# Shaping a nanobody against a bacterial metal transport protein

An arginine stands out on one of the target's helices, where both framework and loop residues of the starting nanobody meet it. The target is a bacterial manganese/iron transport system ATP-binding protein.

Target sequence: MVGIIGPNGAGKTTLLTLVNGLGKLLQGRVEVLGYSLQKGCPAFLRRRIGYVPQIQNIDPRMPVSVREVVMMGRYGRLGLLRRPGPADRRVVDSMLQLVGMSHLASRPIGHLSGGEQQRVAIARALAQEPEILLLDEPTAALDRRARVEIMTLVSEIHRSRHLTTLMVTHELKTAAAVCDRLILMKEGRIWAQGTPAEVLREEVLDLLFGGENMMENAIALQ

Starting nanobody: QVQLVESGGGLVQSGDSLRLSCTASGRKVRYLDMGWYRQAPGKRRELVADISIFGYTYYADSVKGRFTISRDNTKDTVYLQMNSLKPEDTAVYYCNAEGLPGFKDYWGKGTQVTVSS

Modelled complex:
């Protein structure tokens, strides 16, 4: 599991979304699962990449059920002219069970806590049956207890389903506990990368703070 | 080995402002995620605000728009600016620091804030 860390505005979400083609590649090169994304991310590749966006408040009056939200993860596999069938329903129910939300499957999504809504968003991404899971600040709007619960869930899913997982976060203690490697970004550039023990050192973080006022001409991602 | 010392508490009137300070010794604040908790009599300690080493902030709903957390890494100090204080803000306020992985968390002794009506 790879964690992308750094200050706000460092380009973390931009880097994350280059992987699934949601972000525009301006220069350099991105390769995913052996395919170059110079011409964008083709649909067959995008279906293999799950995306959990940053939490946003949902209107409590939204009539969409938990099950319906998770079912949205199946539509990318179905193509434009195919409707969900029994197999798709079984995947959705399995993902709801995996995230501990089966008992609330009929509940309107707007009635859930932030932590519960995040579990549903993770289930929706997993219903796609991805090989790569991308998470953008999965705990940012949550209290400390809920942050731990969500990060524990993500770590368990990553291991049990053998995913390649990339996560943007600003929570260093949690990132160090669940990630094998960290990428430290500042001002659109990679400043350091390695294991948590290699990156989360005072001398590495001092380079970040010491360079805060000027952007160096670092090597762009290629 | 890290010590946290809070200051700036006191007795104020409803609607007043206070600024709490927390100064760390034994470690640079820039490497610490810092937070303020409070505990009213008979209640559990609750998170009021925190600030990460990258400057990300969190506020409890009860204080959003009234309180501001900030840090000065050159003085190894974290501040809580408390505006529009209410009687329900009356509590002992504790500074908290979370270190890098492998280091334990630290707490200050607390400073009393009392808001009279």
């Amino acid at each position: 599991m790879v964690g992308i860390i750094g200050p706000n505005g460092a380009g973390k979400t931009t880097l994350l979304t280059l992987v699934n083609g949601l972000g525009k590649l301006l220069q350099g090169r991105v390769e995913v699962l052996g395919y170059s994304l110079q011409k964008g991310c083709p649909a067959f590749l995008r279906r293999r990449i799950g995306y959990v966006p940053q939490i946003q408040n949902i209107d409590p009056r939204m009539p969409v059920s938990v099950r319906e939200v998770v079912m949205m993860g199946r539509y990318g596999r179905l193509g434009l002219l195919r409707r969900p069938g029994p197999a798709d329903r079984r995947v959705v129910d399995s993902m709801l069970q995996l995230v501990g939300m089966s008992h609330l499957a009929s509940r309107p999504i707007g009635h859930l806590s932030g932590g519960e809504q995040q579990r549903v968003a993770i289930a929706r991404a997993l219903a796609q049956e991805p090989e790569i899971l991308l998470l953008d600040e999965p705990t940012a709007a949550l209290d400390r207890r809920a942050r731990v619960e969500i990060m524990t869930l993500v770590s368990e899913i990553h291991r049990s389903r053998h995913l390649t997982t990339l996560m943007v976060t600003h929570e260093l203690k949690t990132a160090a506990a669940v990630c094998d490697r960290l990428i430290l970004m500042k001002e659109g550039r990679i400043w350091a990368q390695g294991t948590p023990a290699e990156v989360l050192r005072e001398e590495v973080l001092d380079l970040l703070f010491g360079g805060e006022n000027m952007m160096e001409n670092a090597i762009a991602l290629q | 080995q890290v010590q946290l010392v809070e200051s700036g508490g006191g007795l104020v009137q409803s609607g007043d402002s206070l600024r709490l300070s927390c100064t760390a010794s034994g470690r640079k604040v820039r490497y610490l995620d810092m937070g303020w908790y409070r505990q009213a009599p008979g209640k559990r300690r609750e998170l009021v605000a925190d600030i990460s080493i990258f400057g990300y902030t969190y506020y409890a709903d009860s204080v959003k728009g009234r309180f501001t957390i900030s840090r000065d890494n050159t003085k190894d100090t974290v501040y809580l600016q408390m505006n529009s204080l209410k009687p329900e803000d009356t509590a002992v306020y504790y500074c908290n620091a979370e270190g890098l992985p492998g280091f334990k968390d630290y707490w200050g002794k607390g400073t009393q804030v009392t808001v009279s009506s």

Every verdict on binding here, like every structure, is computed rather than measured. Residues are numbered sequentially along each chain, not by an antibody scheme. All mutations are in the nanobody, and each candidate is built from and compared with the current lead, initially the starting design.

## Glycine 99 to serine and leucine 100 to valine

Will glycine 99 to serine with leucine 100 to valine let the nanobody engage the target more strongly?

Yes, the prediction is stronger binding, and this candidate becomes the current lead. In CDR3, Leu100 rests against target Leu205, whereas Val100 meets target Leu172. Position 99 has no steady contact either way. Binder Phe103 also reaches target Leu172, and binder Glu98 switches its salt bridge from target Arg144 to Lys173, replacing binder Asp105 there. The loop seems to settle differently, though neither mutation can be credited alone.

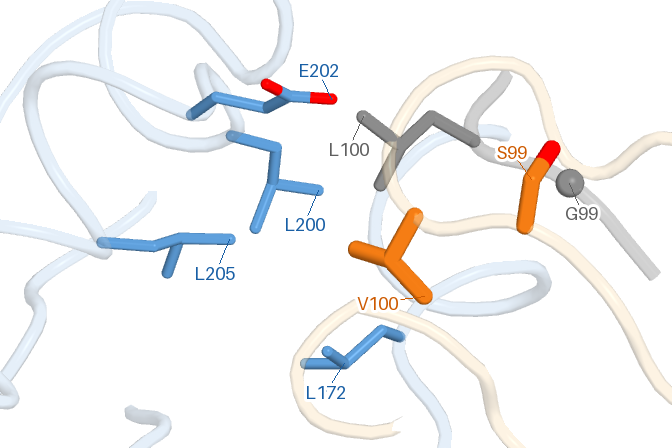
Glycine 99 to serine and leucine 100 to valine near target Leu172 and Leu205, with old side chains gray, new ones orange and target residues blue. Throughout, dashed lines are the polar contacts of just the one model drawn; only those that persist from model to model count as bonds in the text.

## Tyrosine 56 to serine

Is tyrosine 56 to serine worth synthesizing for tighter binding?

Probably not; predicted binding looks unchanged, so the lead stays. This CDR2 tyrosine lies against target Pro7, Asn8 and His170, with hydrogen bonds to Lys12 and the backbone of Gly6 and Asn8. Serine still touches target His170 and hydrogen-bonds to it and Asn8, which may compensate for losing the ring.

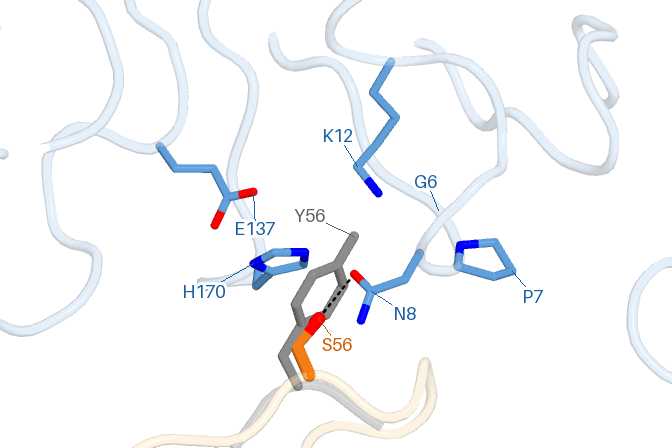
Tyrosine 56 to serine beside target Pro7, Asn8, Lys12 and His170.

## Isoleucine 53 to glycine and phenylalanine 54 to valine

Can a candidate with isoleucine 53 to glycine and phenylalanine 54 to valine out-bind the current lead?

No, it is predicted to fall far short and is dropped. In the lead, Ile53 touches target Leu172 and Leu205, while Phe54 nestles among target Gly6, Pro7, Leu172, Leu184, Leu208 and Phe209. The candidate cannot be placed reliably on the target, so its contacts are unknown. Removing so much nonpolar bulk plausibly costs it a hydrophobic anchor.

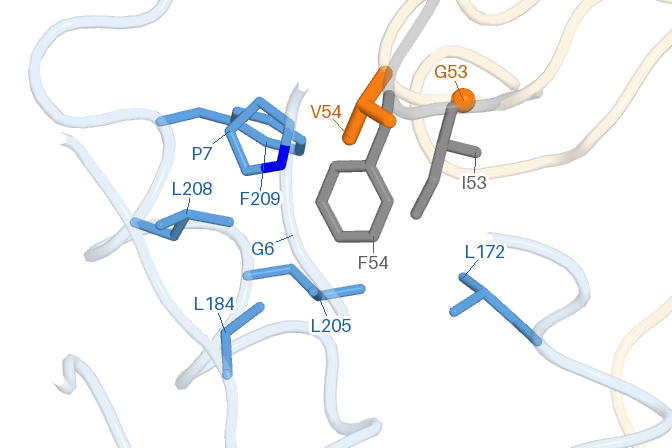
Isoleucine 53 to glycine and phenylalanine 54 to valine, laid onto the earlier design's pose near target Leu172, Leu205 and Phe209.

## Aspartate 50 to threonine

Does aspartate 50 to threonine give a stronger hold on the target?

No, the modelled hold is about as strong, and aspartate stays. Asp50 forms salt bridges with target Arg144 and Arg147, while threonine finds no lasting partner. Binder Tyr56 adds a hydrogen bond to the backbone of target Pro7. The bridges may bring little net benefit, since pairing charges means stripping away some of their water.

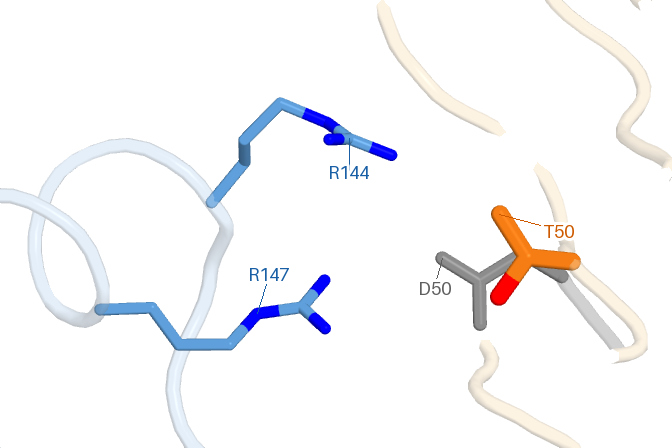
Aspartate 50 to threonine with target Arg144 and Arg147.

## Proline 101 to phenylalanine

If tighter binding is the goal, is proline 101 to phenylalanine worth making?

Probably not; computed binding is much the same, and the lead stands. Proline touches target Leu200, and the larger ring extends that contact to Arg201, Glu202 and Leu205. Some of this added surface is charged and may offer a nonpolar ring little reward.

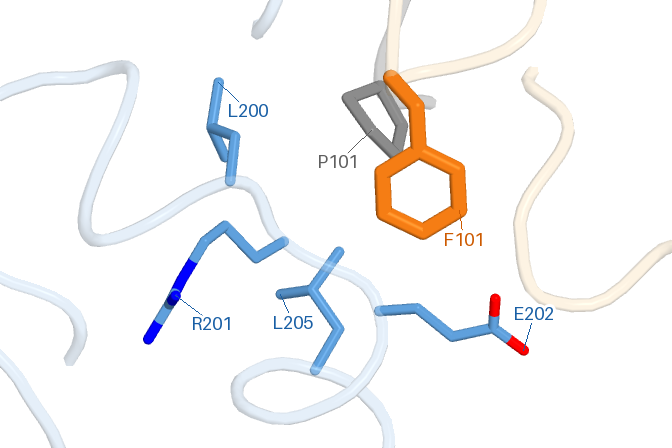
Proline 101 to phenylalanine near target Leu200, Arg201, Glu202 and Leu205.

## Proline 101 to valine and glycine 102 to aspartate

Can proline 101 to valine with glycine 102 to aspartate beat the current lead?

Yes, it is predicted to bind better, and both mutations are carried forward. Position 101 shifts from target Leu200 to Arg201, while position 102 has no steady contact before or after. In CDR1, binder Arg30 gains a salt bridge with target Asp206. Replacing proline and glycine changes the shapes a backbone prefers, so loop geometry may be responsible, but the two effects cannot be separated.

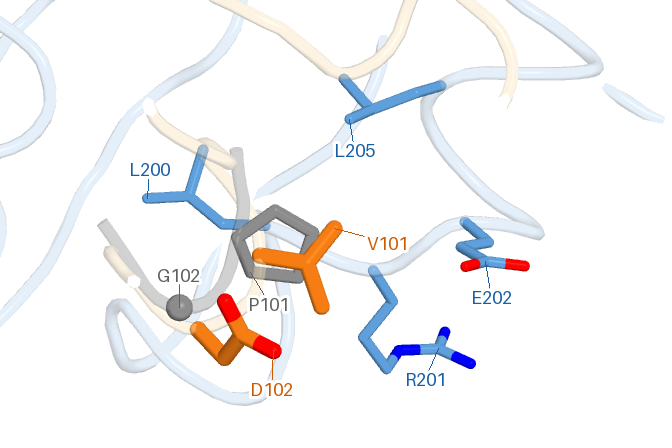
Proline 101 to valine and glycine 102 to aspartate near target Leu200 and Arg201.

## Glutamate 98 to serine

Will glutamate 98 to serine make the nanobody bind more firmly?

No, it is expected to bind about as firmly, so glutamate remains. Glu98 pairs with target Lys173, and the short, neutral serine gives up that salt bridge without replacing it. This charge pair appears dispensable here.

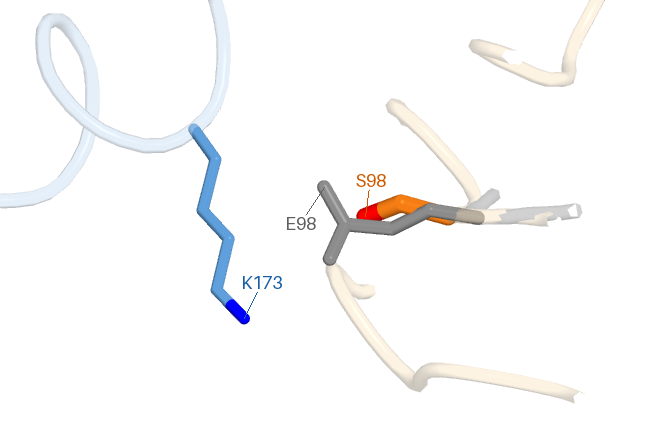
Glutamate 98 to serine beside target Lys173.

## Valine 29 to phenylalanine

Does valine 29 to phenylalanine merit synthesis as a tighter binder?

Probably not; the prediction hardly moves, and the mutation is left behind. Neither side chain at this CDR1 position keeps contact with the target. Nearby, binder Tyr31 gains a hydrogen bond to the backbone of target Glu202. That may be offset by losses: binder Arg30's salt bridge and Tyr31's packing with target Asp206, and binder Ile53's contact with target Leu205.

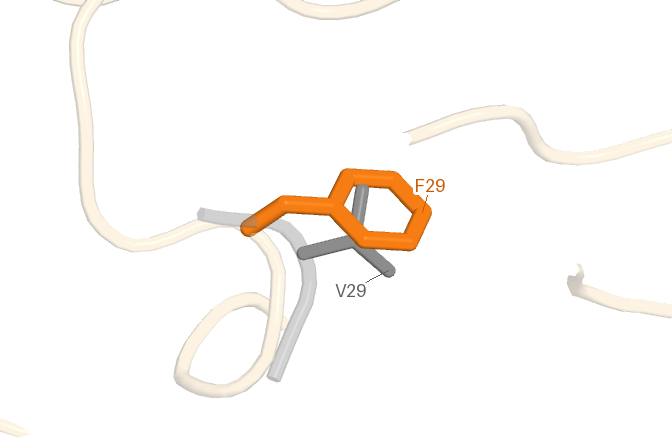
Valine 29 to phenylalanine, with no target residue close enough to draw.

## Phenylalanine 54 to isoleucine

Can the phenylalanine 54 to isoleucine candidate bind better than the current lead?

No, its predicted binding falls short, and phenylalanine stays. Isoleucine touches target Gly6 and His170 but loses the ring's contacts with Pro7, Leu172, Leu184, Leu208 and Phe209. Binder Tyr56 also loses its hydrogen bonds to the target backbone, though it gains another to target Asn8. Being hydrophobic is apparently not enough, as this pocket seems to need the ring's reach and shape.

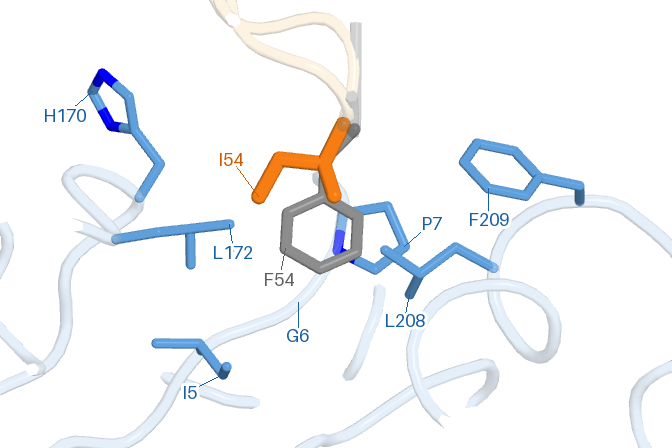
Phenylalanine 54 to isoleucine among target Gly6, Pro7, His170, Leu172, Leu208 and Phe209.

## Leucine 32 to phenylalanine

Will leucine 32 to phenylalanine strengthen engagement with the target?

Yes, modelled binding is stronger, and this candidate becomes the current lead. Neither residue touches the target steadily, and the only contact change is that binder Phe103 leaves target Leu200. The contacts do not explain the gain. The larger side chain might support the binding loops from within the nanobody, but that is conjecture.

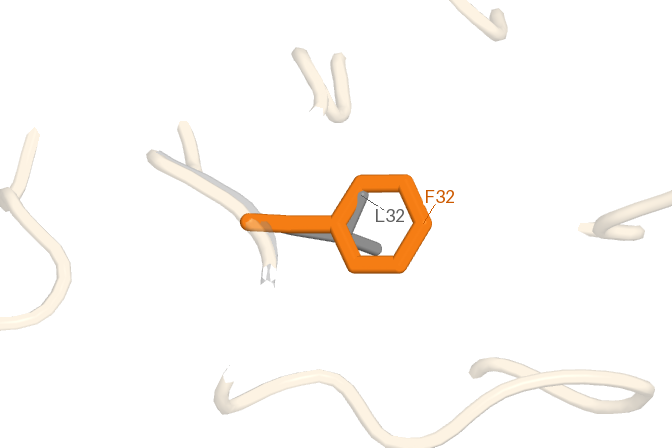
Leucine 32 to phenylalanine, with no target residue near enough to show.

## Isoleucine 53 to valine and glutamate 98 to aspartate

Is isoleucine 53 to valine with glutamate 98 to aspartate worth making for higher affinity?

No, it is predicted to bind worse and is set aside. Each side chain loses one carbon. Asp98 keeps the salt bridge to target Lys173, but where Ile53 sits against target Leu172, Leu205 and Phe209, valine only grazes Leu172 and Phe209. Binder Arg30 also loses packing against target Asp206 and Phe209. Looser hydrophobic contact is the likelier cause, although the valine is not tested alone.

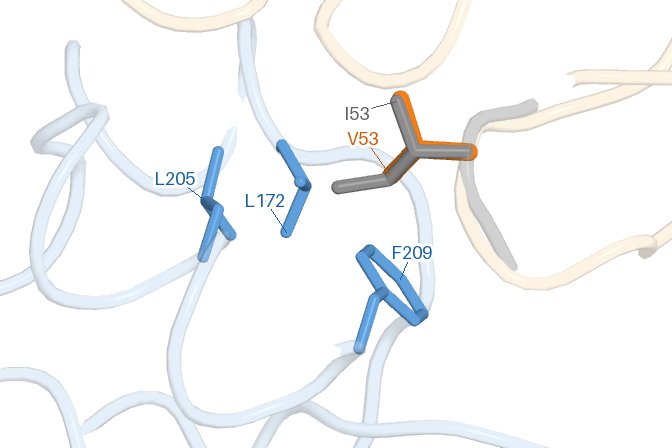
Isoleucine 53 to valine beside target Leu172, Leu205 and Phe209.

## Phenylalanine 103 to tryptophan

Can phenylalanine 103 to tryptophan out-bind the current lead?

Yes, by prediction it can, and tryptophan is carried forward. Both rings lie against target Leu172, Lys173 and Ala176, but the broader indole may cover that patch more fully. Elsewhere, binder Tyr58 settles against target Arg144 and Arg147, and binder Glu98 adds packing with target Lys173. Binder Tyr37 loses its hydrogen bond to target Arg144.

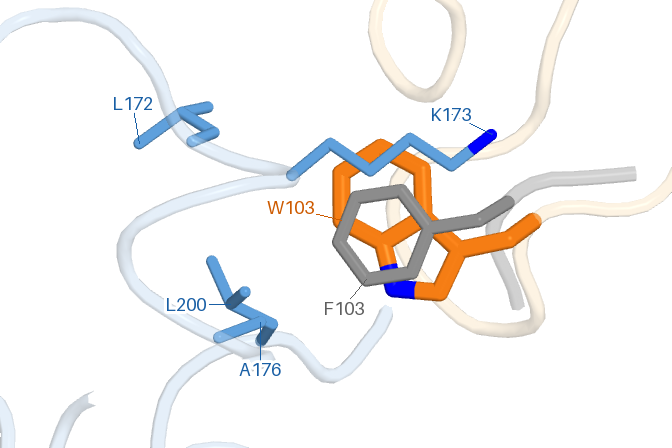
Phenylalanine 103 to tryptophan with target Leu172, Lys173 and Ala176.

## Tyrosine 56 to glycine and tyrosine 58 to glutamine

Do tyrosine 56 to glycine and tyrosine 58 to glutamine let the nanobody grip more strongly?

No, the computed grip is weaker, so both tyrosines stay. Glycine loses all of Tyr56's contacts with target Gly6, Pro7, Asn8, Lys12 and His170. Gln58 exchanges ring packing against target Arg144 and Arg147 for a hydrogen bond to Arg147. Either change could contribute, and glycine, unlike the earlier serine, has no side chain to offer substitute hydrogen bonds.

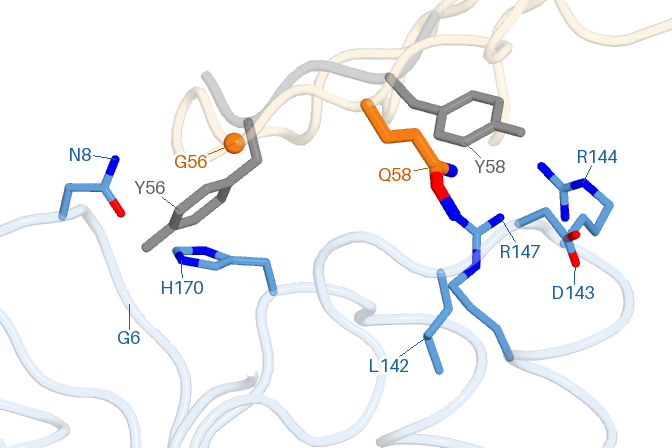
Tyrosine 56 to glycine and tyrosine 58 to glutamine near target Asn8, Arg144, Arg147 and His170.

## Arginine 27 to lysine and aspartate 50 to glutamine

Would arginine 27 to lysine with aspartate 50 to glutamine repay synthesis with tighter binding?

Probably not; predicted binding looks unchanged, and neither is kept. Lys27 preserves arginine's salt bridge with target Glu202. Neutral Gln50 gives up the bridge to target Arg144 and only brushes that residue. As with threonine, this suggests that position 50 does not need a negative charge.

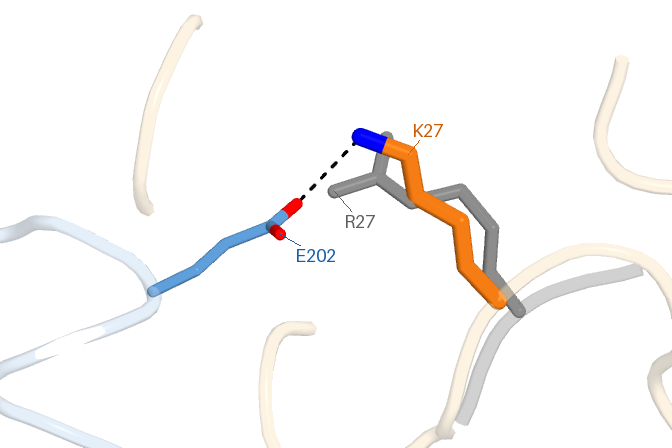
Arginine 27 to lysine beside target Glu202.

## Arginine 27 to lysine

Can arginine 27 to lysine by itself overtake the current lead?

No, the two tie in predicted binding, and arginine stays. Either positive side chain forms the salt bridge with target Glu202, so they seem interchangeable here. The tie also argues against lysine having masked a penalty from glutamine in the previous candidate.

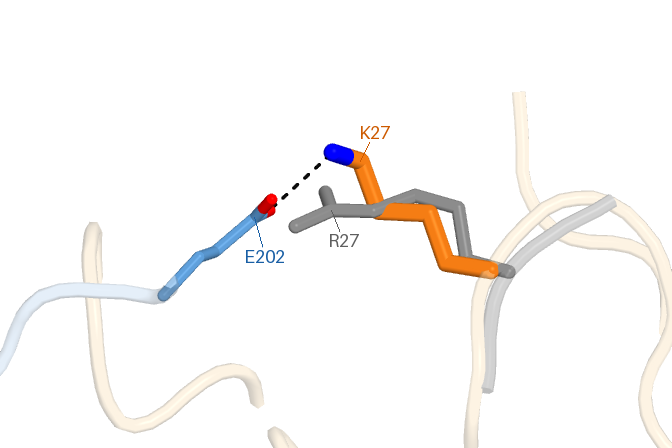
Arginine 27 to lysine, shown with target Glu202.

## Isoleucine 53 to valine and tyrosine 56 to glycine

Will isoleucine 53 to valine with tyrosine 56 to glycine engage the target more strongly?

No, less strongly in the prediction, and the lead is unchanged. Val53 keeps target Leu172 but loses Leu205 and Phe209. Gly56 retains only a faint touch on target His170, with none of tyrosine's hydrogen bonds. Binder Phe54 picks up target Ile5, while binder Tyr58 leaves target Arg144. Thinner contact on both sides of binder Phe54 probably explains the decline, though each mutation's share is unknown.

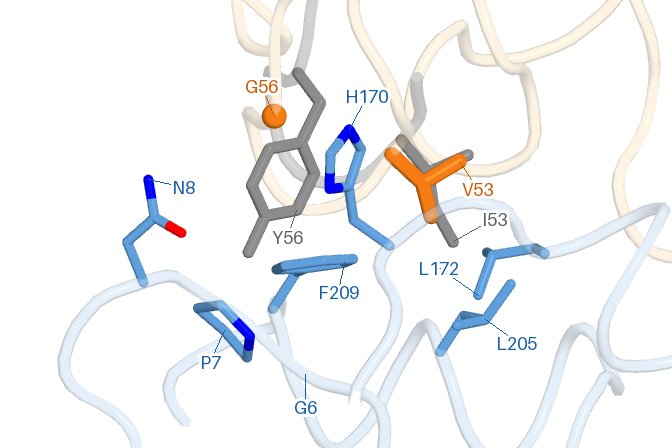
Isoleucine 53 to valine and tyrosine 56 to glycine near target Asn8, His170, Leu172, Leu205 and Phe209.

## Phenylalanine 54 to leucine

Is phenylalanine 54 to leucine worth synthesizing to tighten binding?

No, it is expected to bind worse, and phenylalanine is retained. Leucine keeps target Gly6, Pro7 and Leu172 but no longer reaches Leu184, Leu208 or Phe209. Like isoleucine, it seems too small to fill the pocket as the aromatic ring does.

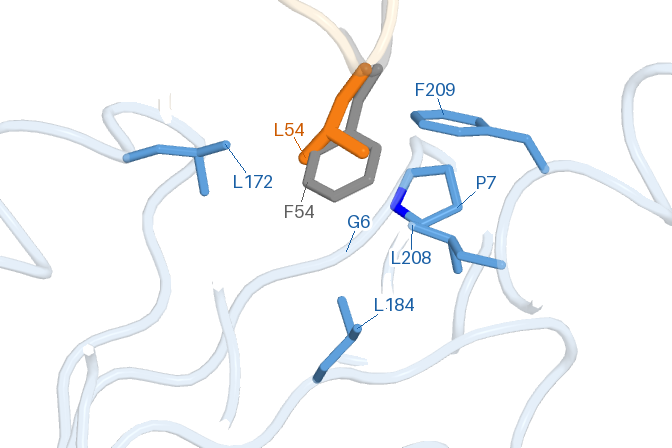
Phenylalanine 54 to leucine among target Leu172, Leu184, Leu208 and Phe209.

## The resulting design

The best design overall is the candidate that introduces phenylalanine 103 to tryptophan. It also carries leucine 32 to phenylalanine, glycine 99 to serine, leucine 100 to valine, proline 101 to valine and glycine 102 to aspartate. Its predicted binding is far better than the starting design's, with moderate confidence in the modelled interface.

Final sequence: QVQLVESGGGLVQSGDSLRLSCTASGRKVRYFDMGWYRQAPGKRRELVADISIFGYTYYADSVKGRFTISRDNTKDTVYLQMNSLKPEDTAVYYCNAESVVDWKDYWGKGTQVTVSS

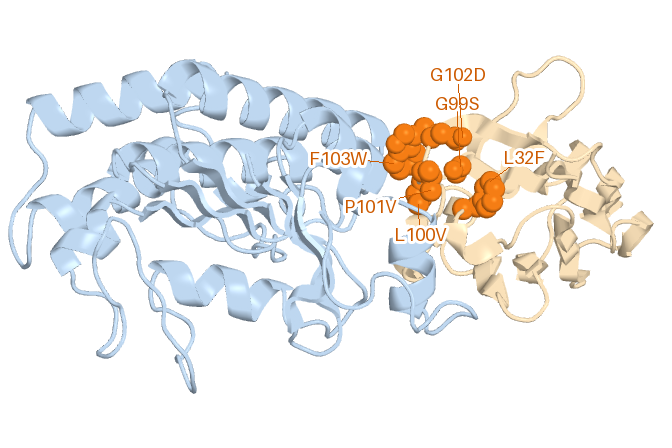
The whole final complex, with the target pale blue, the binder pale orange and side chains that differ from the start as orange spheres.

## What does this target want from a binder?

The predictions favor full hydrophobic coverage around target Leu172. Binder Phe54 reaches the pocket lined by target Leu184, Leu208 and Phe209, binder Ile53 covers target Leu205 and Phe209, and tryptophan is preferred to phenylalanine at binder position 103, against target Lys173 and Ala176. At binder position 56, they accept tyrosine or serine, both able to hydrogen-bond near target Asn8. They also favor Phe32 and the paired mutations at binder positions 99 to 102, possibly through loop shape.

Charge appears more negotiable. Binder position 27 takes arginine or lysine opposite target Glu202, and the salt bridges from either position 50 or position 98 can go with little predicted cost.

The main thing the predictions discourage is hollowing out the binder's CDR2: replacing Phe54 with a smaller aliphatic residue and, on the evidence of paired mutations only, shortening Ile53 or reducing Tyr56 to glycine. Bulk alone is no recipe, since phenylalanine at binder position 29 or 101 leaves predicted binding about the same.